# Covering a helix on cytidine deaminase with a minibinder

On the surface of cytidine deaminase from Saccharomycetales, a helix rich in acidic residues runs beside a strand and its adjoining loop. An 89-residue minibinder was modelled over this patch, with side chains from its own strands facing the target. Every structure and outcome described here came from computation, and none was measured.

Target sequence: MPQLDLNNLQPPFSQDHRGLTDVEFETLKTKALEARNLSYSPYSNFKVGCSILLPDNTFIKGANVENASYGACICAERTTITHAVMLGHRSFKALAVSTELESIASPCGICRQVIREFADEKLTLPIFMFNKDGSKFVKMTLDDLLPLSFGPEQLQ

Starting binder: GKIEILIFGIETDQFLRYSDEDVDIDGMSEEEKIQLVIDIARELIEENLDPDYDYEVNVFLEDDDGNYLFVTIKLYPNGDIEIPALSQN

Folding the sequences together gives this model.
């Protein structure tokens, strides 16, 4: 029986996008892939794109913005969320990221907490993680990515 | 088959959603499907939106066998068309 290396375990790719219509899913995917072209990543040359579907049916794009000081780098999820917030939005229907990897990469811990700030009360916000060409993806909820998380309702 | 359409005004806040679950698209070529989408999108814009603006149209088509086409179309008031994205199984 093969042994699993838990440090290298990746989730299986998702087969459906329940919670979105087909056109919503394909548009969200396409926007995330396109958003990589917005990246400012001269130090790593690693582009990450993000797209957000809003309840009013609009889509917001963003990408990572690197800095010579590593701690000042801003992930694609944060640039996209702050853009949406500046436009007056406080809730999201879905979020997608895409990297230049043939496999998928998940949001970092800081980005998960930033997403948590704007998530629905039941933490059901779907998060789609696409590979480079969008042929493969993993769908998770925010609760899957950040269980027992601290959020704004805990300050009220 | 089915068709699902999202239309966005690039320069406006205009938005329109359209769907039809009973579209007969079986046996259509890719070119025929794209022309159908263009014709539907132009009609929707002319009847419901301001035709003097640019629109982005995102379309998902699926026949009864599960074969699908997704296409993004940019429509211009002068009749020009661009297709920046297209995918199918």
């Amino acid at each position: 029986m093969p042994q699993l290396d838990l440090n290298n375990l990746q989730p299986p790719f998702s087969q459906d996008h329940r919670g979105l219509t087909d056109v919503e899913f394909e548009t969200l995917k396409t926007k995330a892939l396109e958003a990589r072209n917005l990246s400012y990543s001269p130090y790593s040359n690693f582009k990450v794109g993000c797209s957000i579907l809003l309840p009013d049916n609009t889509f917001i794009k963003g990408a990572n913005v690197e800095n010579a000081s590593y701690g000042a780098c801003i992930c694609a999820e944060r640039t996209t969320i702050t853009h949406a917030v500046m436009l007056g939005h406080r809730s999201f229907k879905a979020l997608a990221v895409s990297t230049e990897l043939e496999s998928i990469a998940s949001p970092c811990g800081i980005c998960r907490q930033v997403i948590r700030e704007f998530a629905d009360e039941k933490l059901t916000l779907p998060i789609f993680m696409f590979n480079k060409d969008g042929s493969k993806f993993v769908k998770m909820t925010l609760d899957d990515l950040l269980p027992l998380s601290f959020g704004p309702e805990q300050l009220q | 088959g089915k068709i699902e359409i999202l239309i966005f005004g690039i320069e406006t806040d205009q938005f329109l959603r359209y769907s039809d679950e009973d579209v007969d698209i079986d046996g259509m070529s890719e070119e025929e499907k794209i022309q159908l989408v263009i014709d539907i999108a132009r009609e929707l814009i002319e009847e419901n939106l301001d035709p003097d603006y640019d629109y982005e149209v995102n379309v998902f088509l699926e026949d009864d066998d599960g074969n699908y086409l997704f296409v993004t179309i940019k429509l211009y008031p002068n009749g020009d068309i661009e297709i920046p994205a297209l995918s199918q199984n």

At the start, the binder's K2, E4 and F60 gathered around target D22 and V23, where the helix begins. Further along, binder N58 and F70 rested against target T27, and binder E56 formed a salt bridge with target K31. Binder L6, F8, F15 and R17 reached the neighbouring stretch of the target, N57 to F59.

Each trial changed the working design, meaning the best design so far, and was compared with it.

## Trial 1: F8E

With F8E, the binder was predicted to hold the target far more firmly. On the binder's first strand, phenylalanine had leaned against target T58. Glutamate instead made a salt bridge with target K31 and a hydrogen bond to the backbone of target F59. Either these polar contacts or the removal of a bulky ring could have helped. F8E entered the working design.

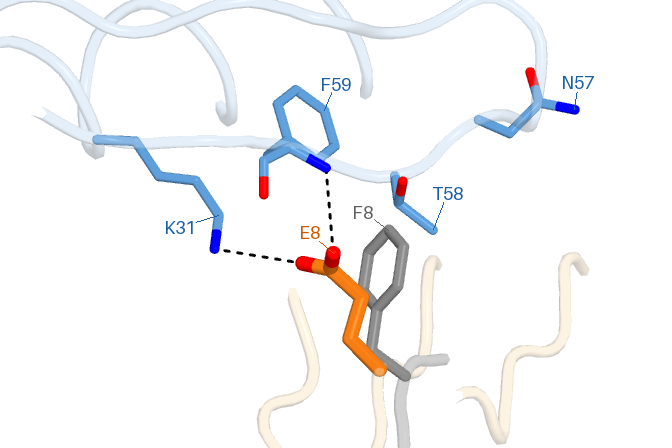
F8E, with the old side chain in gray, the new one in orange, and target K31, N57, T58 and F59 in blue. Dashes in these pictures mark polar contacts in a single prediction; the text follows the consensus of the predictions, so the two can differ.

## Trial 2: E4I

For predicted binding, E4I was strongly detrimental. Binder E4, also on the first strand, had touched target V23 and hydrogen-bonded to the backbone of D22 and V23. The first turn of a helix exposes backbone NH groups, which may explain why a carboxylate suited this spot despite the negative charge of target D22. Isoleucine's side chain cannot accept hydrogen bonds, and the variant could not be placed reliably on the target.

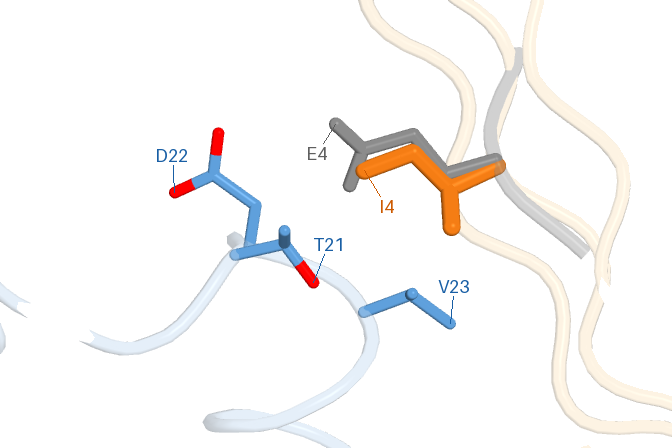
E4I overlaid on the earlier design's pose, beside target T21, D22 and V23.

## Trial 3: F70L

F70L probably impaired binding severely, according to the prediction. From the binder's fourth strand, F70 had lain across target E26, T27 and T30. Leucine is hydrophobic too, but lacks the broad, flat face that may have been needed to span this turn of the helix. The modelled complex was too uncertain to show new contacts.

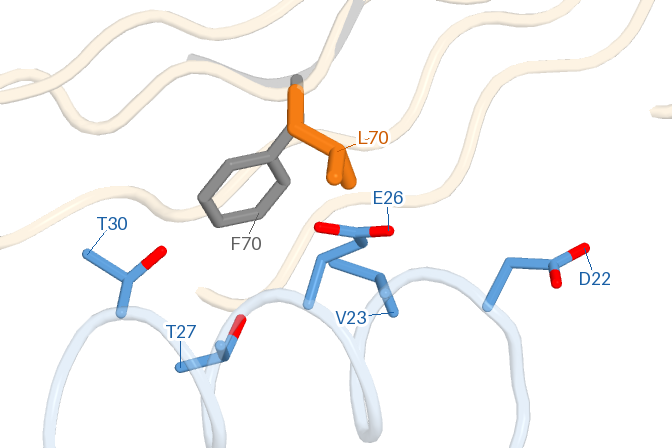
F70L superimposed on the earlier design's pose, with target D22, V23, E26, T27 and T30.

## Trial 4: E4R+F60I

With E4R+F60I, the binder was expected to hold the target far less firmly. Arginine replaced the carboxylate that had bonded to the helix backbone, while isoleucine replaced a third-strand ring that had covered target D22, V23 and E26. No dependable binding arrangement emerged, and the loss could not be divided between the substitutions.

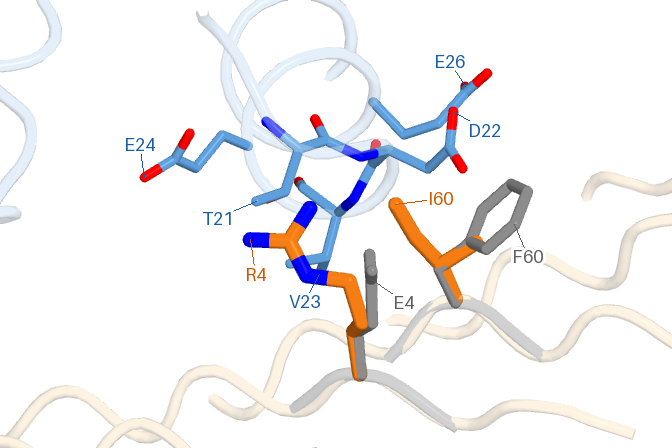
E4R+F60I overlaid on the earlier design's pose, near target T21, D22, V23, E24 and E26.

## Trial 5: E4F+F70S

For modelled binding, E4F+F70S was highly detrimental. Phenylalanine could not reproduce the hydrogen bonds of binder E4, and serine offered little of the surface that binder F70 had laid on the helix. The binder's placement was again uncertain. Both positions had already proved sensitive alone, so either could have been responsible.

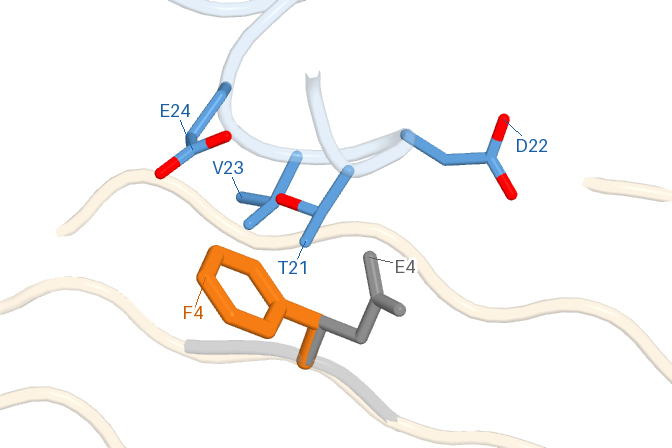
E4F superimposed on the earlier design's pose, with target T21, D22, V23 and E24.

## Trial 6: R17L+A85Y

R17L+A85Y probably improved binding, judging by the computed result. On the binder's second strand, leucine gave up arginine's salt bridge with target E24 and hydrogen bond to N57, leaving only a glancing contact with N57. On the sixth strand, tyrosine settled against target T30, which alanine had scarcely reached.

Elsewhere, binder L6 lost contact with target E24, and binder E8 lost its hydrogen bond to the F59 backbone. Both substitutions were carried forward, although this trial alone could not say which had helped.

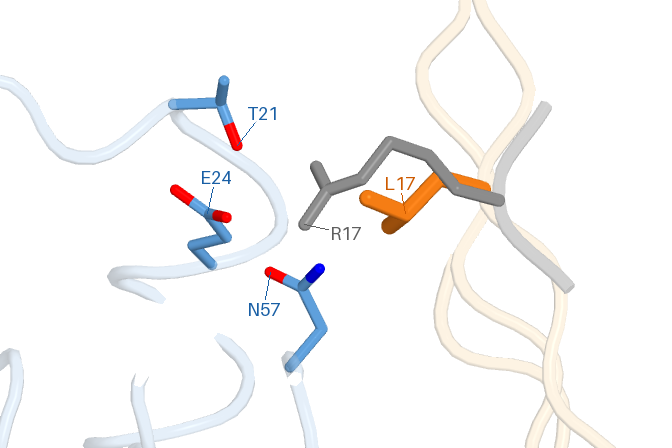
R17L beside target T21, E24 and N57.

## Trial 7: L17R

With L17R, the binder was predicted to hold the target about as firmly as before. Arginine recovered its salt bridge with target E24 and its hydrogen bond to N57, perhaps to little effect because exposed polar groups already interact well with water. This reversal pointed to A85Y, and plausibly its coverage of target T30, as the source of the previous gain. The working design kept L17.

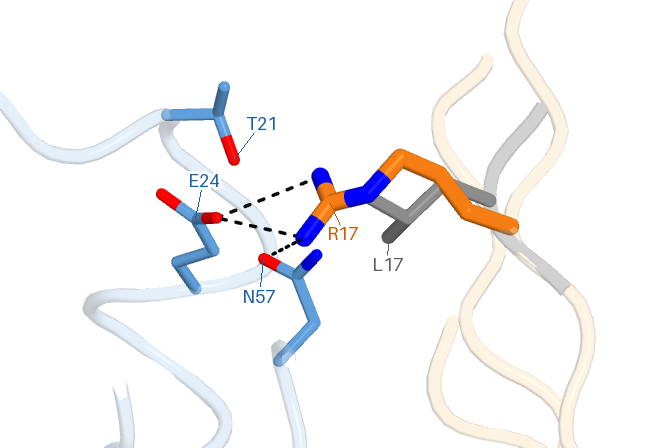
L17R with target T21, E24 and N57.

## Trial 8: E4S

For computed binding, E4S was very detrimental. Serine still touched target V23, but the hydrogen bonds to the helix backbone disappeared. So did the salt bridge from binder K2 to target D22 and the contact between binder L6 and target V23. Polarity alone was apparently insufficient without glutamate's reach or charge.

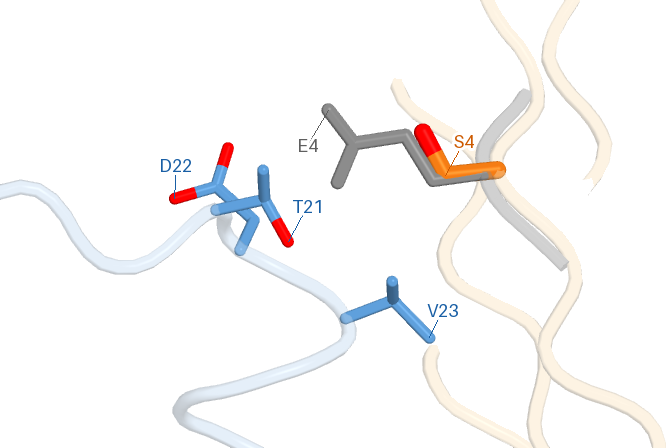
E4S next to target T21, D22 and V23.

## Trial 9: E8L

E8L probably made little difference to binding in the model. Leucine traded the salt bridge with target K31 for nonpolar contact with target F59. Meanwhile, binder F15 gained contact with target D56, and binder F70 lost it with T30.

The salt bridge therefore looked replaceable, suggesting that the gain from F8E owed much to removing phenylalanine. The working design retained E8.

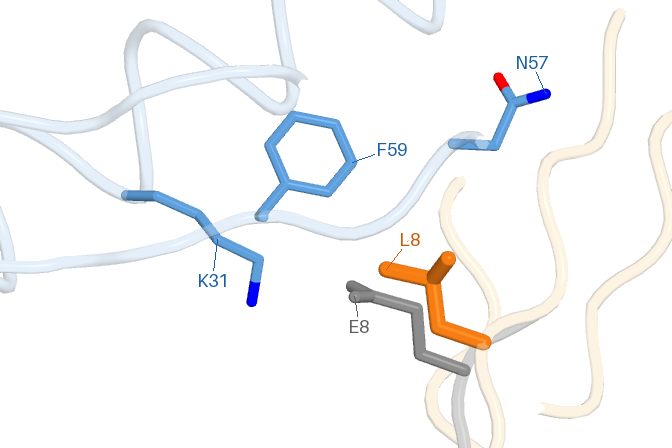
E8L among target K31, N57 and F59.

## Trial 10: E4M

With E4M, the modelled binder held the target far less firmly. Methionine was long enough to lie against target T21 and V23, but it made no hydrogen bonds to the backbone, and binder L6 lost its contact with V23. Taken with E4S, this suggested that the site needed length and a good hydrogen-bond acceptor in the same side chain.

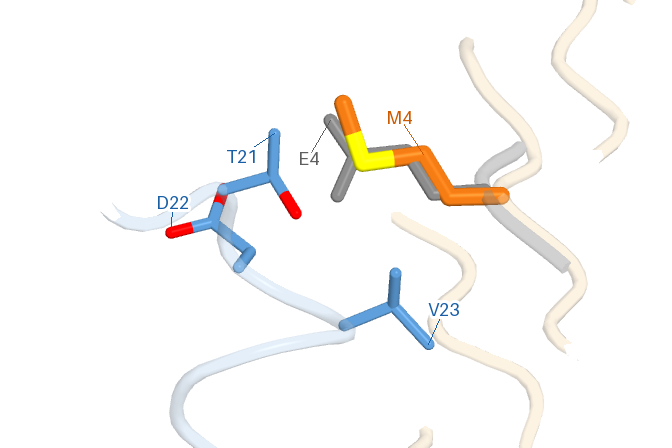
E4M beside target T21, D22 and V23.

## Trial 11: E8V+L17Q

For predicted binding, E8V+L17Q was roughly neutral. Valine dropped the salt bridge with target K31 and only grazed N57, while glutamine hydrogen-bonded to target E24 and N57. Binder L6 regained contact with target E24, and binder F70 lost it with T30. The substitutions might have offset each other, though both positions had already tolerated change. Neither was kept.

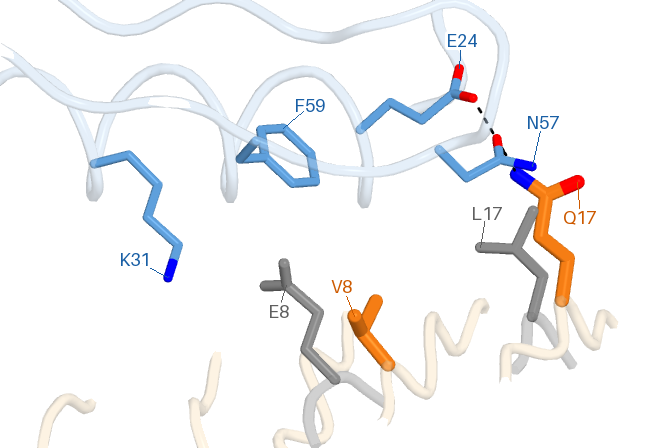
E8V+L17Q with target E24, K31, N57 and F59.

## Trial 12: L6I

L6I probably improved binding, the prediction indicated. Leucine on the binder's first strand had nestled against target V23 and F59. Isoleucine kept those contacts and added target E24, while binder L17 made fuller contact with target N57. Since the two side chains are isomers, branching nearer the backbone presumably gave a better fit between the target's helix and strand. L6I joined the working design.

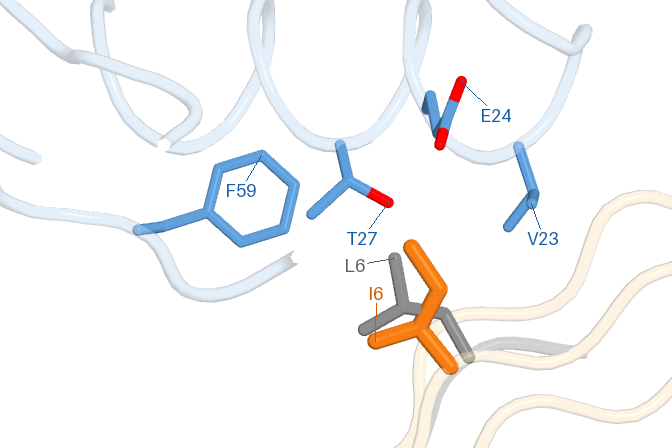
L6I among target V23, E24, T27 and F59.

## Trial 13: E56Y+T72Y

With E56Y+T72Y, the binder was computed to hold the target far less firmly. On the third strand, E56 had paired with target K31, despite lying near the like-charged E34, and its replacement found no lasting contact. On the fourth strand, T72 had just brushed target T30, whereas tyrosine rested against E34.

The effects spread. Binder D13 gained salt bridges with target K31 and K61, and binder Y18 met target V23, but binder L17 and F70 lost their packing against target N57 and T30, respectively. The new contacts evidently did not compensate, and neither substitution could be blamed alone.

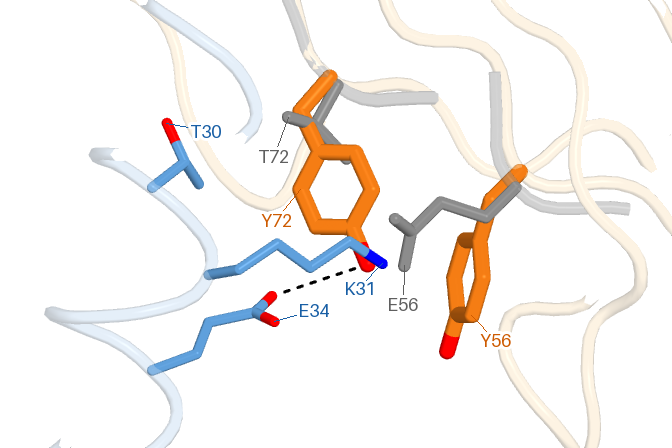
E56Y+T72Y near target T30, K31 and E34.

## Trial 14: F60H

For expected binding, F60H was detrimental. Histidine preserved the contacts with target D22 and V23, but formed a hydrogen bond to E26 where phenylalanine had packed against it. That bond may not have repaid the cost of putting a smaller, more polar ring into the interface.

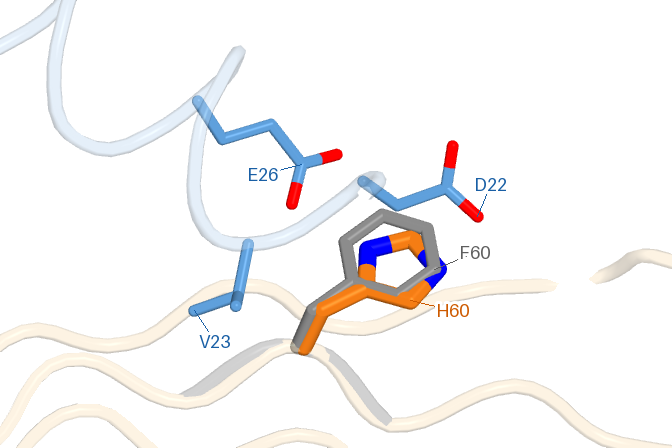
F60H beside target D22, V23 and E26.

## Trial 15: V59A

V59A probably left binding about the same, as modelled. Both valine and alanine at this third-strand position made only marginal contact with target V23, consistent with a minor role at the interface. Binder F15 lost its contact with target N57 at no evident cost. V59 stayed.

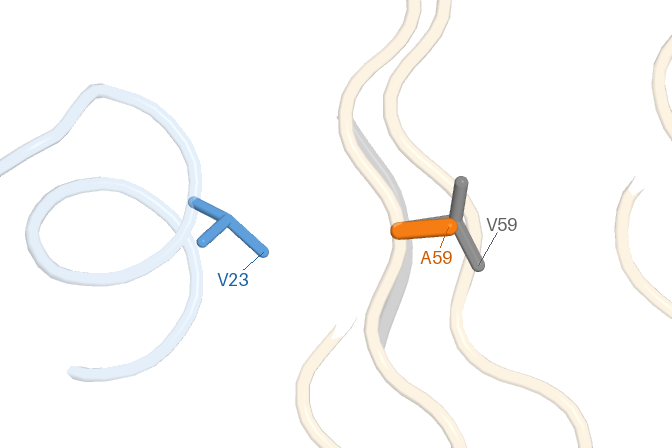
V59A with target V23.

## Trial 16: I6M+F15T

With I6M+F15T, the binder was predicted to hold the target about as firmly. Methionine retained isoleucine's contacts and extended to target N57. On the second strand, threonine merely skimmed target D56, N57 and T58, where phenylalanine had pressed against N57.

Binder E8 gained contact with target T58 and recovered its hydrogen bond to the F59 backbone, while binder F70 lost contact with target T30. Gains and losses may have balanced, and the working design was unchanged.

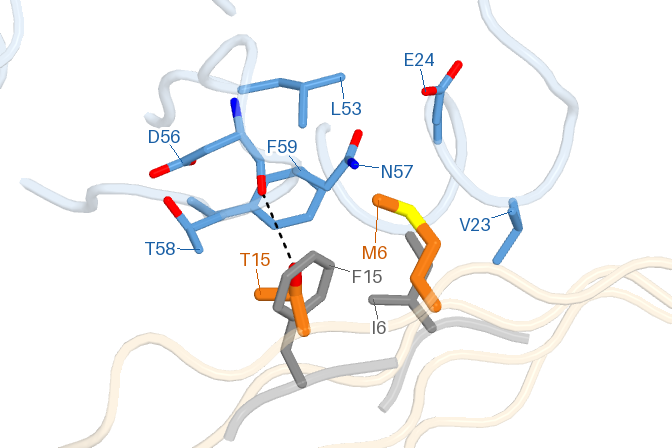
I6M+F15T among target V23, E24, L53, D56, N57, T58 and F59.

## Trial 17: L17R

For computed binding, L17R was about neutral, now in the presence of binder I6. Arginine contacted target N57 as leucine had, adding a hydrogen bond to it and a salt bridge with E24, but also bringing its positive charge near target K93. As before, extra polar contacts brought no clear advantage, and L17 remained.

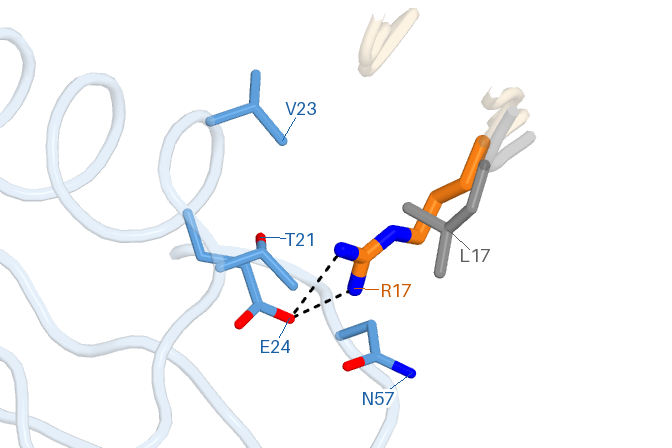
L17R near target T21, V23, E24 and N57.

## The resulting design: L6I+F8E+R17L+A85Y

The best design overall was the one from trial 12. It was predicted to bind far better than the start, and its interface was modelled with confidence.

Final binder: GKIEIIIEGIETDQFLLYSDEDVDIDGMSEEEKIQLVIDIARELIEENLDPDYDYEVNVFLEDDDGNYLFVTIKLYPNGDIEIPYLSQN

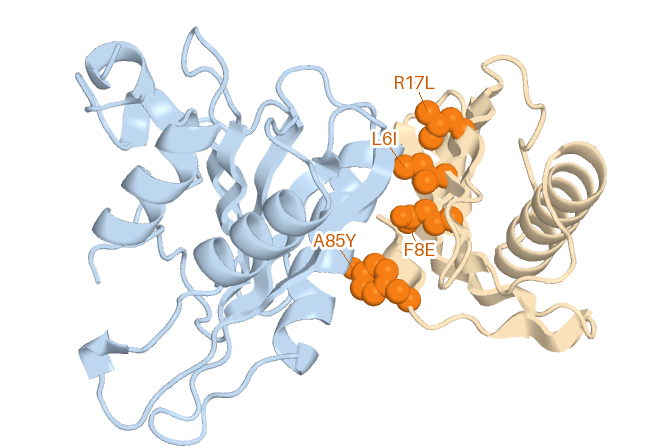
The whole final complex, with the target in pale blue, the binder in pale orange, and the side chains that differ from the start as orange spheres.

## What this target wants from a binder

The predictions most consistently favored glutamate at binder position 4, where it could hydrogen-bond to the backbone at the start of the target helix. Along that helix, they favored aromatic rings: binder F60 over target D22, V23 and E26, binder F70 over E26 and T30, and binder Y85 against T30. Position 6 suited a hydrophobic side chain facing target V23 and F59, with isoleucine ahead of leucine.

Other binder positions were more forgiving. Position 8 accepted glutamate, leucine or, in a paired substitution, valine, and position 17 did about as well with leucine as with arginine. Keeping binder E56 opposite target K31 looked prudent, although it was never changed alone.

The predictions argued against replacing binder E4, shrinking F70, making F60 polar, leaving phenylalanine at position 8, or placing tyrosines at 56 and 72 together. An added salt bridge or hydrogen bond was no guarantee of better predicted binding, and the favored designs kept the helix's first turn engaged and its exposed face covered.